Substitutions in a minibinder against a DjlA N-terminal domain-containing protein

The target was a co-chaperone DjlA N-terminal domain-containing protein from a Marinimicrobia bacterium.

Target sequence: MNNKTNTAEVILFNILYMFMNCDFDVLDKEAEIIENTMRELTDEEKKTIESQIKDNENIISKGFDKIKSRTMEMGKLINETKDSEGIKKSFIEVIKAMILIDGVIHKNEKTMFNELCKLWDVESALEIE

Starting 63-residue minibinder: MKKRYLKKYLSDELRNEFIELISRLIEIIKGYSRSDDFDEGIDEVLDDFSEFFELLEEYYSER

Co-folded model of the target and the binder:
């Protein structure tokens, strides 16, 4: 059970990982961003992520509904942190940037993004034009 | 137009800027023991993301 040891930045990593995988069109740029986010984590945080790997991959293999459910579950953990408003706003910007960086807004990413914004009561929209 | 070539031509600047913004955010989260330092750091990162999205929009404004 890893939810109680998750730092906000570990949760961010897992959310980004879910967004990267939710459309089956994983791009080198998204993978690079995930790898660089991993490098910013402590050894303890990396160990936490490593302990979660098989469960996360199992969720991903089950399709978008499970990916979305897991992402919202992790988003609820952020609701329980102190000073969470700034964390939520900043995390939404990170997620938005990752969605927009390839110039195309994928349907699953839009759906998850909109649900996450609603969960966190953050006003944001995905647009490129 | 240009929706594909982005994987090859997304400027190193945009990618590096995004990576640096993530790094700064994580450092802010890890390093703050005082709320005023945290809030100020977050506000600065949010402002920089706003600028990043302007650059991203301009980059994809092809034609």
């Amino acid at each position: 059970m890893n939810n109680k040891t998750n730092t906000a930045e570990v949760i961010l990593f897992n959310i980004l990982y879910m967004f990267m995988n939710c459309d089956f069109d994983v791009l080198d740029k998204e993978a690079e961003i995930i790898e660089n986010t991993m490098r910013e984590l402590t050894d303890e945080e990396k160990k936490t992520i490593e302990s979660q790997i098989k469960d996360n991959e199992n969720i991903i293999s089950k399709g978008f509904d499970k990916i979305k459910s897991r992402t919202m579950e992790m988003g609820k953990l952020i609701n329980e942190t102190k000073d969470s408003e700034g964390i939520k706003k900043s995390f939404i910007e990170v997620i938005k940037a990752m969605i927009l960086i390839d110039g195309v807004i994928h349907k699953n990413e839009k759906t998850m993004f909109n649900e996450l914004c609603k969960l966190w009561d953050v006003e944001s929209a995905l647009e490129i034009e | 137009m240009k929706k594909r070539y982005l994987k090859k031509y997304l400027s190193d600047e945009l990618r590096n800027e995004f990576i640096e913004l993530i790094s700064r955010l994580i450092e802010i989260i890890k390093g703050y023991s005082r709320s005023d330092d945290f809030d100020e750091g977050i506000d600065e990162v949010l402002d920089d993301f706003s600028e990043f999205f302007e650059l991203l929009e301009e980059y994809y404004s092809e034609r």

All structures and effects on binding were computed, and none was measured.

The starting design laid two helices across a largely helical site. On the first, binder Phe18, Ile22, Leu25 and Ile29 covered a hydrophobic strip that included target Ile33, Phe91, Val94 and Ile101. The second, from binder Phe38 to Tyr60, followed the target from Gly86 to Gly103. Each new design was made from the best so far, called the parent sequence.

1. The first design changed phenylalanine 18 to leucine and tyrosine 60 to lysine. Phe18 had touched target Ile33, Val94, Ala97, Met98 and Ile101, while Tyr60 hydrogen-bonded to the target backbone at Ile101 and Gly103. In the prediction, the pair looked like a wash, and the parent stayed. Leu18 no longer reached target Val94 or Met98, and Lys60 lost the hydrogen bonds, suggesting that neither ring was essential.

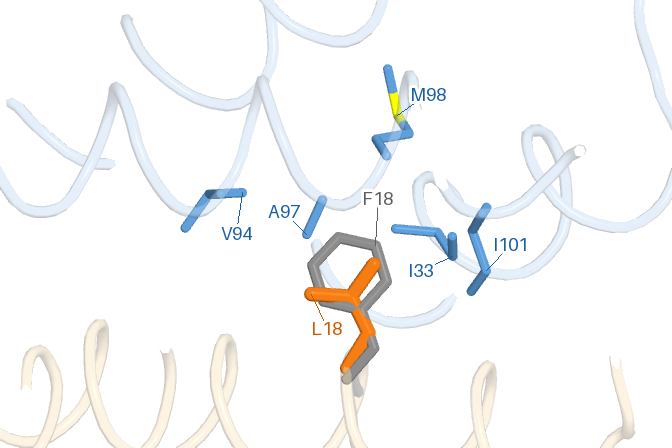
Phenylalanine 18 to leucine, old side chain gray and new orange, with target Ile33, Val94, Ala97, Met98 and Ile101 in blue. Throughout, dashed lines are the polar contacts of just the one model drawn; the discussion ignores those that don't recur across predictions.

2. Phenylalanine 18 to leucine was next paired with isoleucine 29 to leucine. Phe18 had sat on the hydrophobic strip, and Ile29 against target Phe91. Predicted affinity went up, and this became the parent sequence. Leu29 reached target Ala8, Glu9 and Ile87 as well as Phe91, although binder Lys30 lost its salt bridges to target Glu9 and Glu45. Leucine branches farther from the backbone than isoleucine and may have fitted this corner better, but neither substitution was tested alone.

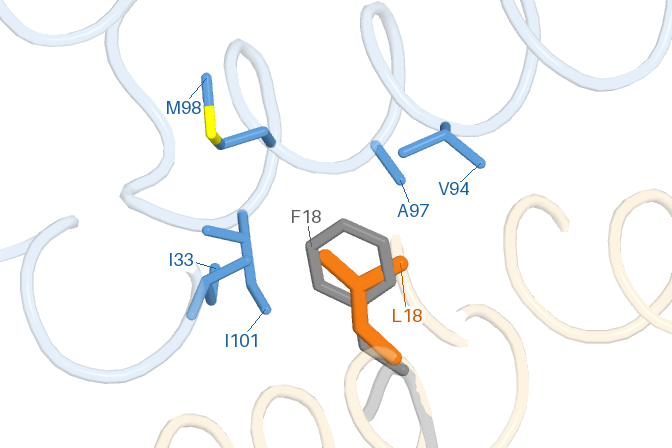
Phenylalanine 18 to leucine beside target Ile33, Val94, Ala97, Met98 and Ile101.

3. This design combined leucine 14 to lysine, isoleucine 42 to leucine and phenylalanine 53 to leucine. On the target, Leu14 had touched Ile101, Ile42 had met Gly86, and Phe53 had covered Glu93, Lys96 and Ala97. Modelled binding deteriorated sharply versus the parent sequence, with no reliable placement of the binder. A charge beside target Ile101 or the loss of a broad ring could have been responsible.

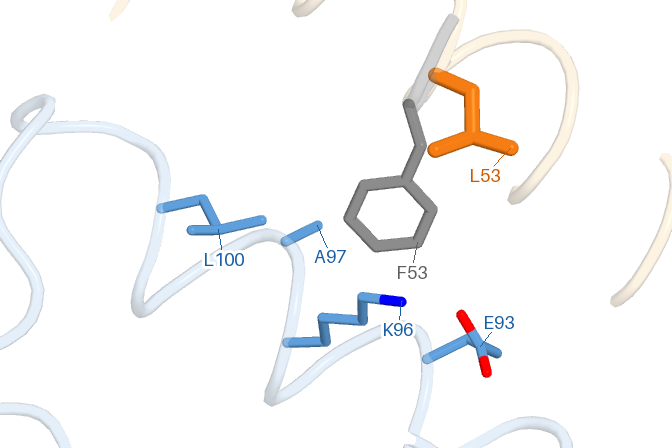
Phenylalanine 53 to leucine with target Glu93, Lys96, Ala97 and Leu100.

4. The substitutions were leucine 29 to phenylalanine, isoleucine 42 to leucine and leucine 46 to phenylalanine. Leu29 had filled its corner, Ile42 had touched target Gly86, and Leu46 target Lys89 and Ser90. Placed in the parent sequence, they shifted predicted binding unfavorably. Phe46 added target Glu93, but Phe29 lost target Ala8 and Glu9, and binder Leu25, Ile26 and Phe38 also lost contacts. The rings may have crowded their neighbors.

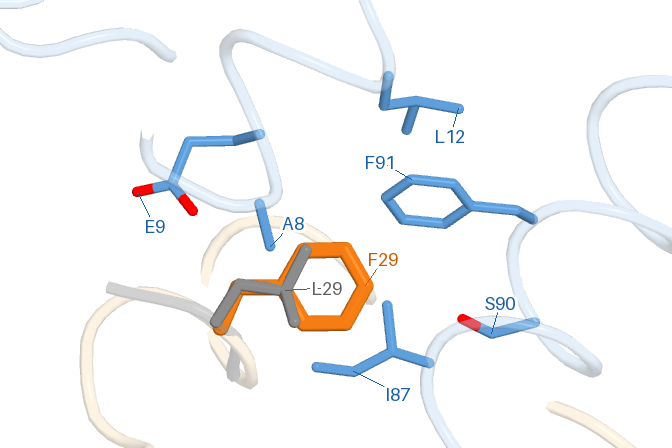
Leucine 29 to phenylalanine among target Ala8, Glu9, Ile87 and Phe91.

5. Serine 11 to lysine came with leucine 56 to methionine. Ser11 had lacked a consistent partner, and Leu56 had rested on target Leu100. The computed result looked much the same, so neither was kept. Lys11 formed a salt bridge with target Asp102, and Met56 added target Ile101 and Ile128. Ordering these flexible side chains may have cost as much as the contacts returned.

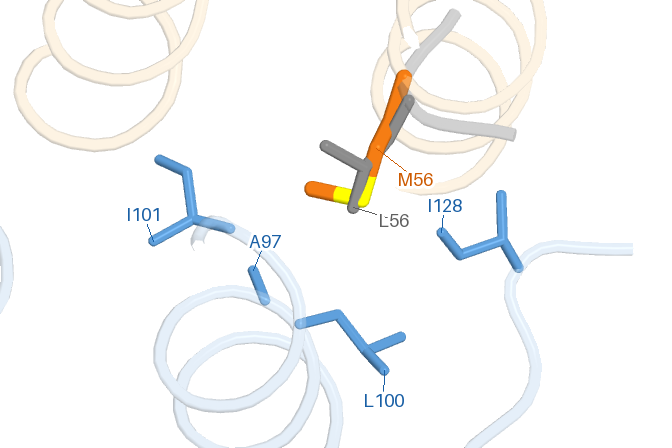
Leucine 56 to methionine near target Ala97, Leu100, Ile101 and Ile128.

6. This design changed serine 23 to lysine and lysine 30 to arginine. Both old residues had hydrogen-bonded to target Glu40. Predicted affinity stayed about flat, and the parent was retained. Arg30 made salt bridges to target Glu9 and Glu45, but position 23 lost its hydrogen bond and binder Ile26 left target Thr37 and Leu41. Gains and losses may have cancelled.

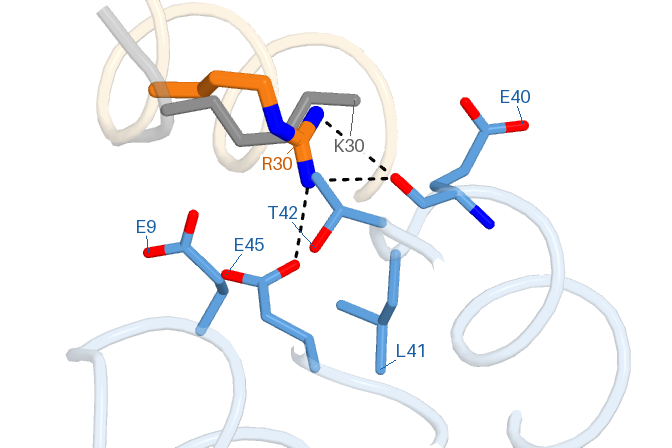
Lysine 30 to arginine with target Glu9, Glu40, Thr42 and Glu45.

7. Leucine 25 to isoleucine joined leucine 46 to glutamate and phenylalanine 52 to glutamate. Leu25 had touched target Ser90 and Phe91, Leu46 target Lys89 and Ser90, and Phe52 target Ala97. Predicted binding fell far below the parent's, and no dependable complex emerged. Burying glutamates, which give up water at a high cost, was a plausible cause.

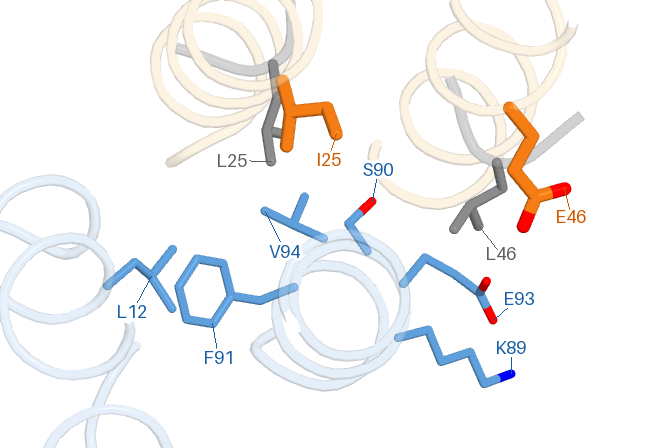
Leucine 25 to isoleucine and leucine 46 to glutamate near target Lys89, Ser90, Phe91 and Glu93.

8. Next came arginine 15 to lysine, phenylalanine 52 to methionine and glutamate 57 to tryptophan. Arg15 had leaned on target Lys29 and Phe52 on target Ala97, while Glu57 grazed target Ile128. In the parent sequence, they shifted modelled binding strongly for the worse. Lys15 gained a salt bridge to target Glu32 and Trp57 covered target Leu100 and Ile128. However, Met52 scarcely reached target Ala97, binder Phe53 lost it, and binder Tyr60 lost packing against target Ile101 and Asp102. Loosening the second helix probably outweighed the additions.

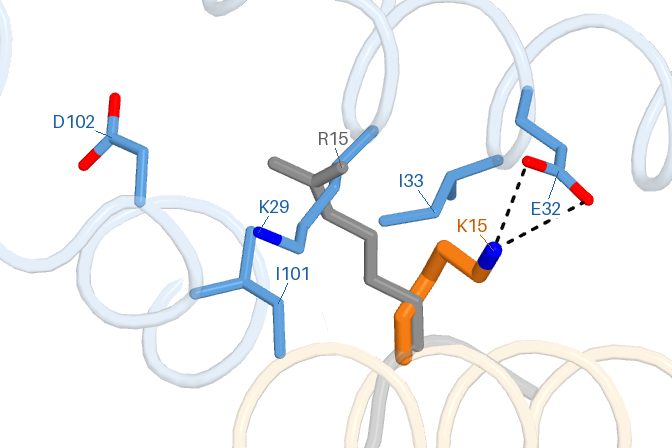
Arginine 15 to lysine beside target Lys29, Glu32 and Ile101.

9. Serine 11 to lysine was combined with serine 23 to lysine. Only Ser23 had held a regular partner, target Glu40. The prediction looked like a draw, leaving the parent in place. Lys11 merely brushed target Ile101 and Asp102, while Lys23 lay against target Thr37 and Glu40 without a salt bridge. Both positions again seemed to tolerate lysine, perhaps because its charge could stay in water.

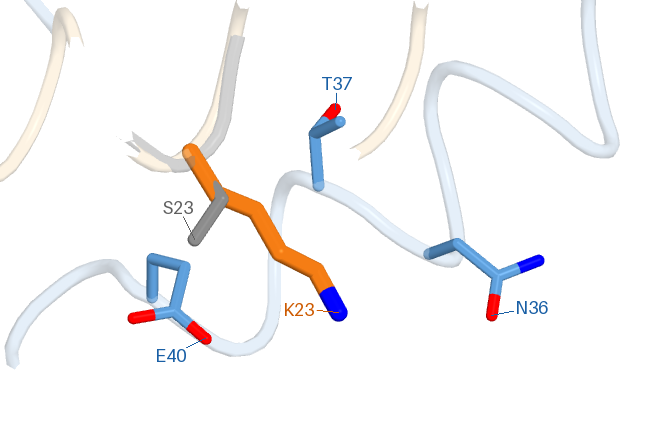
Serine 23 to lysine with target Asn36, Thr37 and Glu40.

10. This design carried serine 23 to asparagine, leucine 25 to proline and isoleucine 26 to threonine. Ser23 had bonded to target Glu40, Leu25 had met target Ser90 and Phe91, and Ile26 target Glu9, Thr37, Glu40 and Leu41. Predicted affinity dropped steeply, and the binder's position became uncertain. Proline lacks the backbone hydrogen a helix needs and may have disrupted the first helix, while threonine offered less hydrophobic surface.

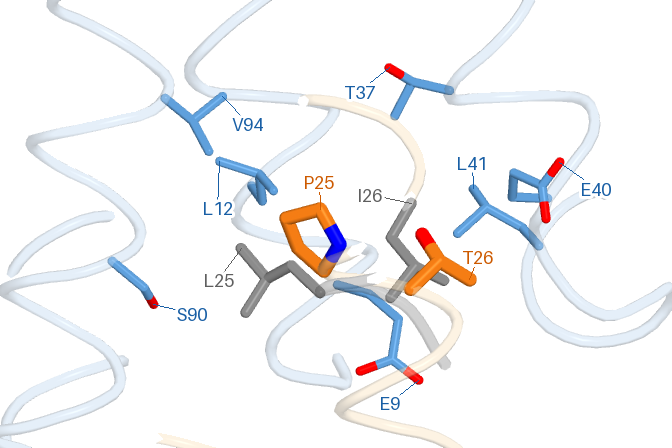
Isoleucine 26 to threonine and leucine 25 to proline, overlaid on the parent's pose, near target Glu9, Thr37, Glu40 and Ser90.

11. Phenylalanine 38 to leucine accompanied leucine 56 to arginine. The old residues had touched target Ile87 and Leu100, respectively. Computed binding deteriorated greatly versus the parent sequence. Leu38 lost target Ile87 and only skimmed Lys82 and Asp83, while Arg56 kept target Leu100 and hydrogen-bonded to its backbone. Either the missing ring or a charge on a hydrophobic patch could have done the damage.

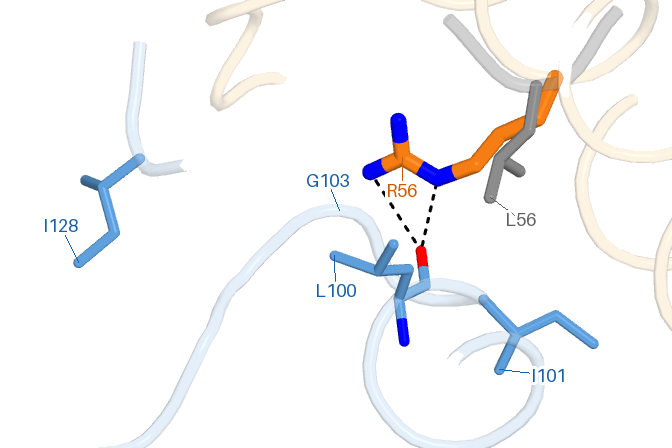
Leucine 56 to arginine near target Leu100, Ile101, Gly103 and Ile128.

12. The substitutions were arginine 15 to tyrosine, leucine 29 to lysine and phenylalanine 52 to isoleucine. Arg15 had met target Lys29, Leu29 the corner by target Ile87 and Phe91, and Phe52 target Ala97. Introduced into the parent sequence, they made predicted binding far weaker. With no trustworthy pose to inspect, lysine's charge in that largely hydrophobic corner was only a suspect.

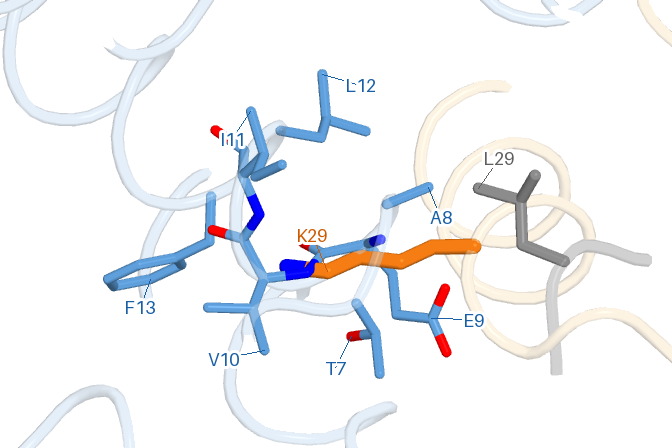
Leucine 29 to lysine, overlaid on the parent's pose, beside target Ala8, Glu9 and Leu12.

13. This design changed leucine 25 to arginine, leucine 29 to phenylalanine and leucine 56 to methionine. Leu25 and Leu29 had shared target Phe91, and Leu56 had touched target Leu100. The prediction looked like a long step backward, without a settled binding arrangement. Met56 had been tolerated in design 5, so charge and bulk around target Phe91 were the likelier problems.

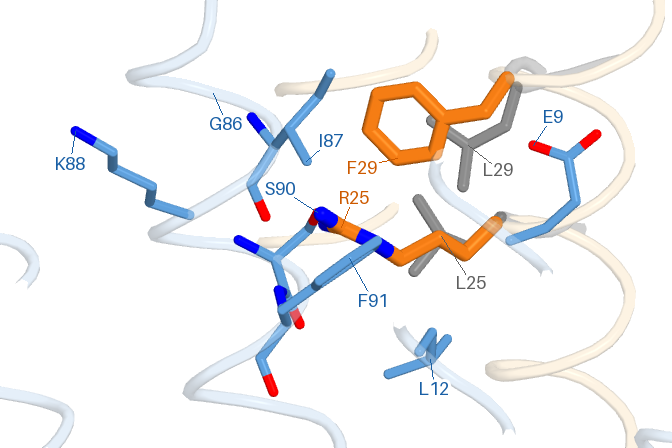
Leucine 29 to phenylalanine and leucine 25 to arginine, overlaid on the parent's pose, near target Ile87, Ser90 and Phe91.

14. Arginine 15 to phenylalanine came with isoleucine 22 to arginine and lysine 30 to arginine. Arg15 had touched target Lys29, Ile22 target Thr37 and Val94, and Lys30 the backbone of target Glu40. Expected affinity went far down, and the binder could not be placed with confidence. Arg30 had been tolerated in design 6, pointing toward a buried charge at position 22, though Phe15 may have contributed.

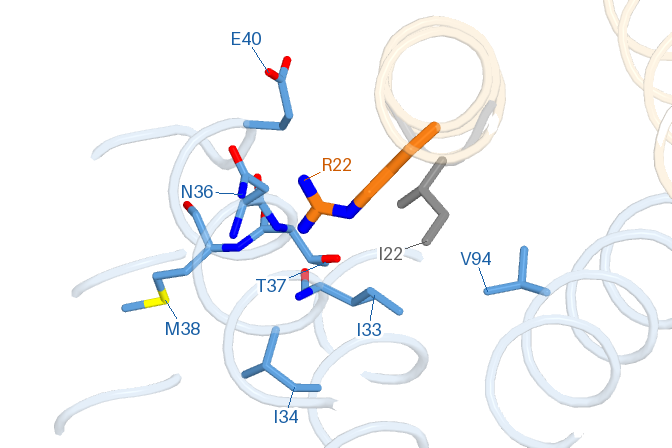
Isoleucine 22 to arginine, overlaid on the parent's pose, among target Ile33, Thr37 and Val94.

15. Leucine 18 to methionine was paired with leucine 56 to lysine. Leu18 had contacted target Ile33, Ala97 and Ile101, and Leu56 target Leu100. Modelled binding worsened severely relative to the parent sequence, leaving no reliable contacts to explain it. A positive charge at position 56 echoed design 11, but methionine could not be ruled out.

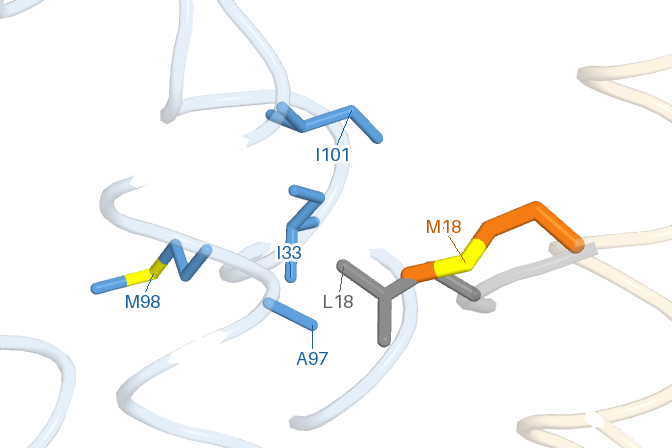
Leucine 18 to methionine, overlaid on the parent's pose, with target Ile33, Ala97, Met98 and Ile101.

16. This design combined glutamate 27 to phenylalanine, serine 33 to isoleucine and arginine 34 to glycine. Glu27 had sat near the like charge of target Glu40, while Ser33 and Arg34, in the binder's loop, had no lasting target contacts. Together they shifted predicted binding favorably, giving a new parent sequence. Ile33 settled against target Lys82 and Ile87, the Gly34 backbone hydrogen-bonded to target Asp83, and binder Phe38 added target Asp83 and Gly86. Phe27 found no stable partner. Loop anchoring, glycine's flexibility and relief of repulsion could each have helped, even though binder Asp39 now lay near target Asp83.

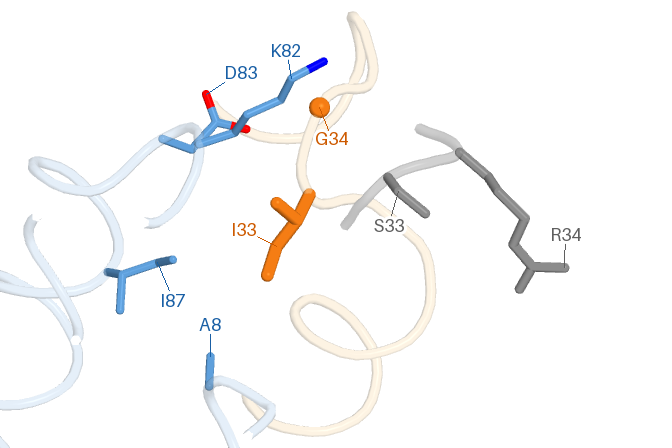
Serine 33 to isoleucine and arginine 34 to glycine, with the old binder overlaid on the new pose, near target Lys82, Asp83 and Ile87.

17. Serine 11 to arginine joined leucine 56 to glutamine and glutamate 57 to phenylalanine. In the new parent, Ser11 had hydrogen-bonded to target Lys29, Leu56 had touched target Leu100, and Glu57 had grazed target Ile128. Predicted affinity went down, and the parent stayed. Gln56 kept target Leu100 and Phe57 met target Glu129, but Arg11 had no steady partner, binder Leu18 lost target Ile101, and binder Phe53 lost target Leu100. Thinner hydrophobic cover and the missing hydrogen bond may explain the decline.

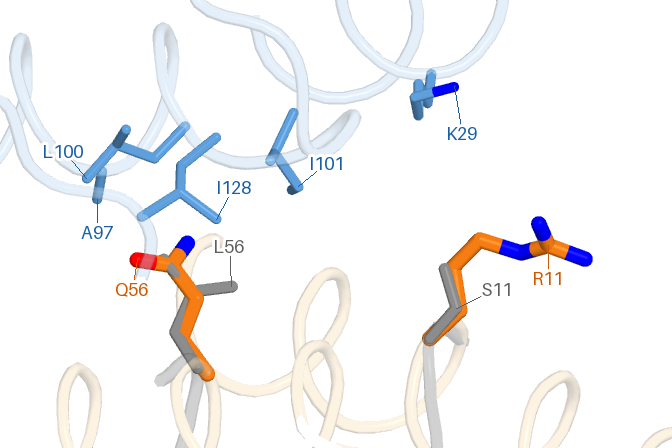
Leucine 56 to glutamine and serine 11 to arginine with target Lys29, Leu100, Ile101 and Ile128.

Design 16 was the best overall, with a confidently modelled interface and better predicted binding than the start. It carried phenylalanine 18 to leucine, glutamate 27 to phenylalanine, isoleucine 29 to leucine, serine 33 to isoleucine and arginine 34 to glycine.

Final sequence: MKKRYLKKYLSDELRNELIELISRLIFILKGYIGSDDFDEGIDEVLDDFSEFFELLEEYYSER

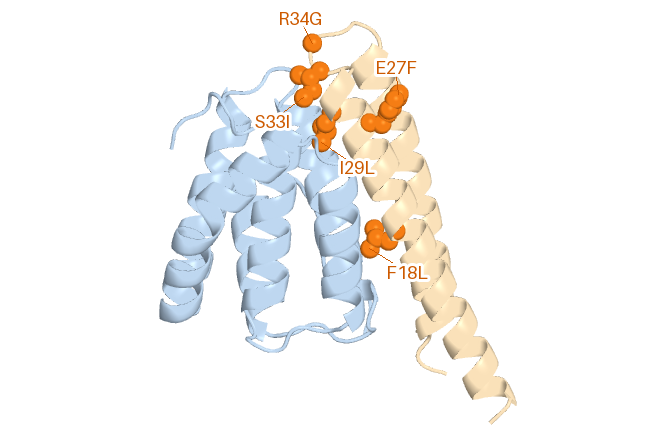
The whole final complex, with the target pale blue, the binder pale orange and side chains that differ from the start as orange spheres.

For this target, the predictions favored an unbroken hydrophobic face. On the binder's first helix, that meant leucine or isoleucine at positions 18, 22, 25, 26 and 29, with phenylalanine also acceptable at 18 and leucine apparently the best fit at 29. On the second, they favored keeping the rings at 38, 52 and 53 and leucine or methionine at 56; binder Phe49 also lay in the interface but was never varied. They also favored a loop with Ile33 and Gly34 against target Lys82, Asp83 and Ile87, together with removal of the acid at binder position 27.

Extra salt bridges from binder positions 11 and 30 brought no clear predicted gain. Although substitutions always came in groups, which left individual effects uncertain, the predictions argued against charges at binder positions 14, 22, 25, 29, 46, 52 and 56, a bulky ring at 29, and proline within the first helix.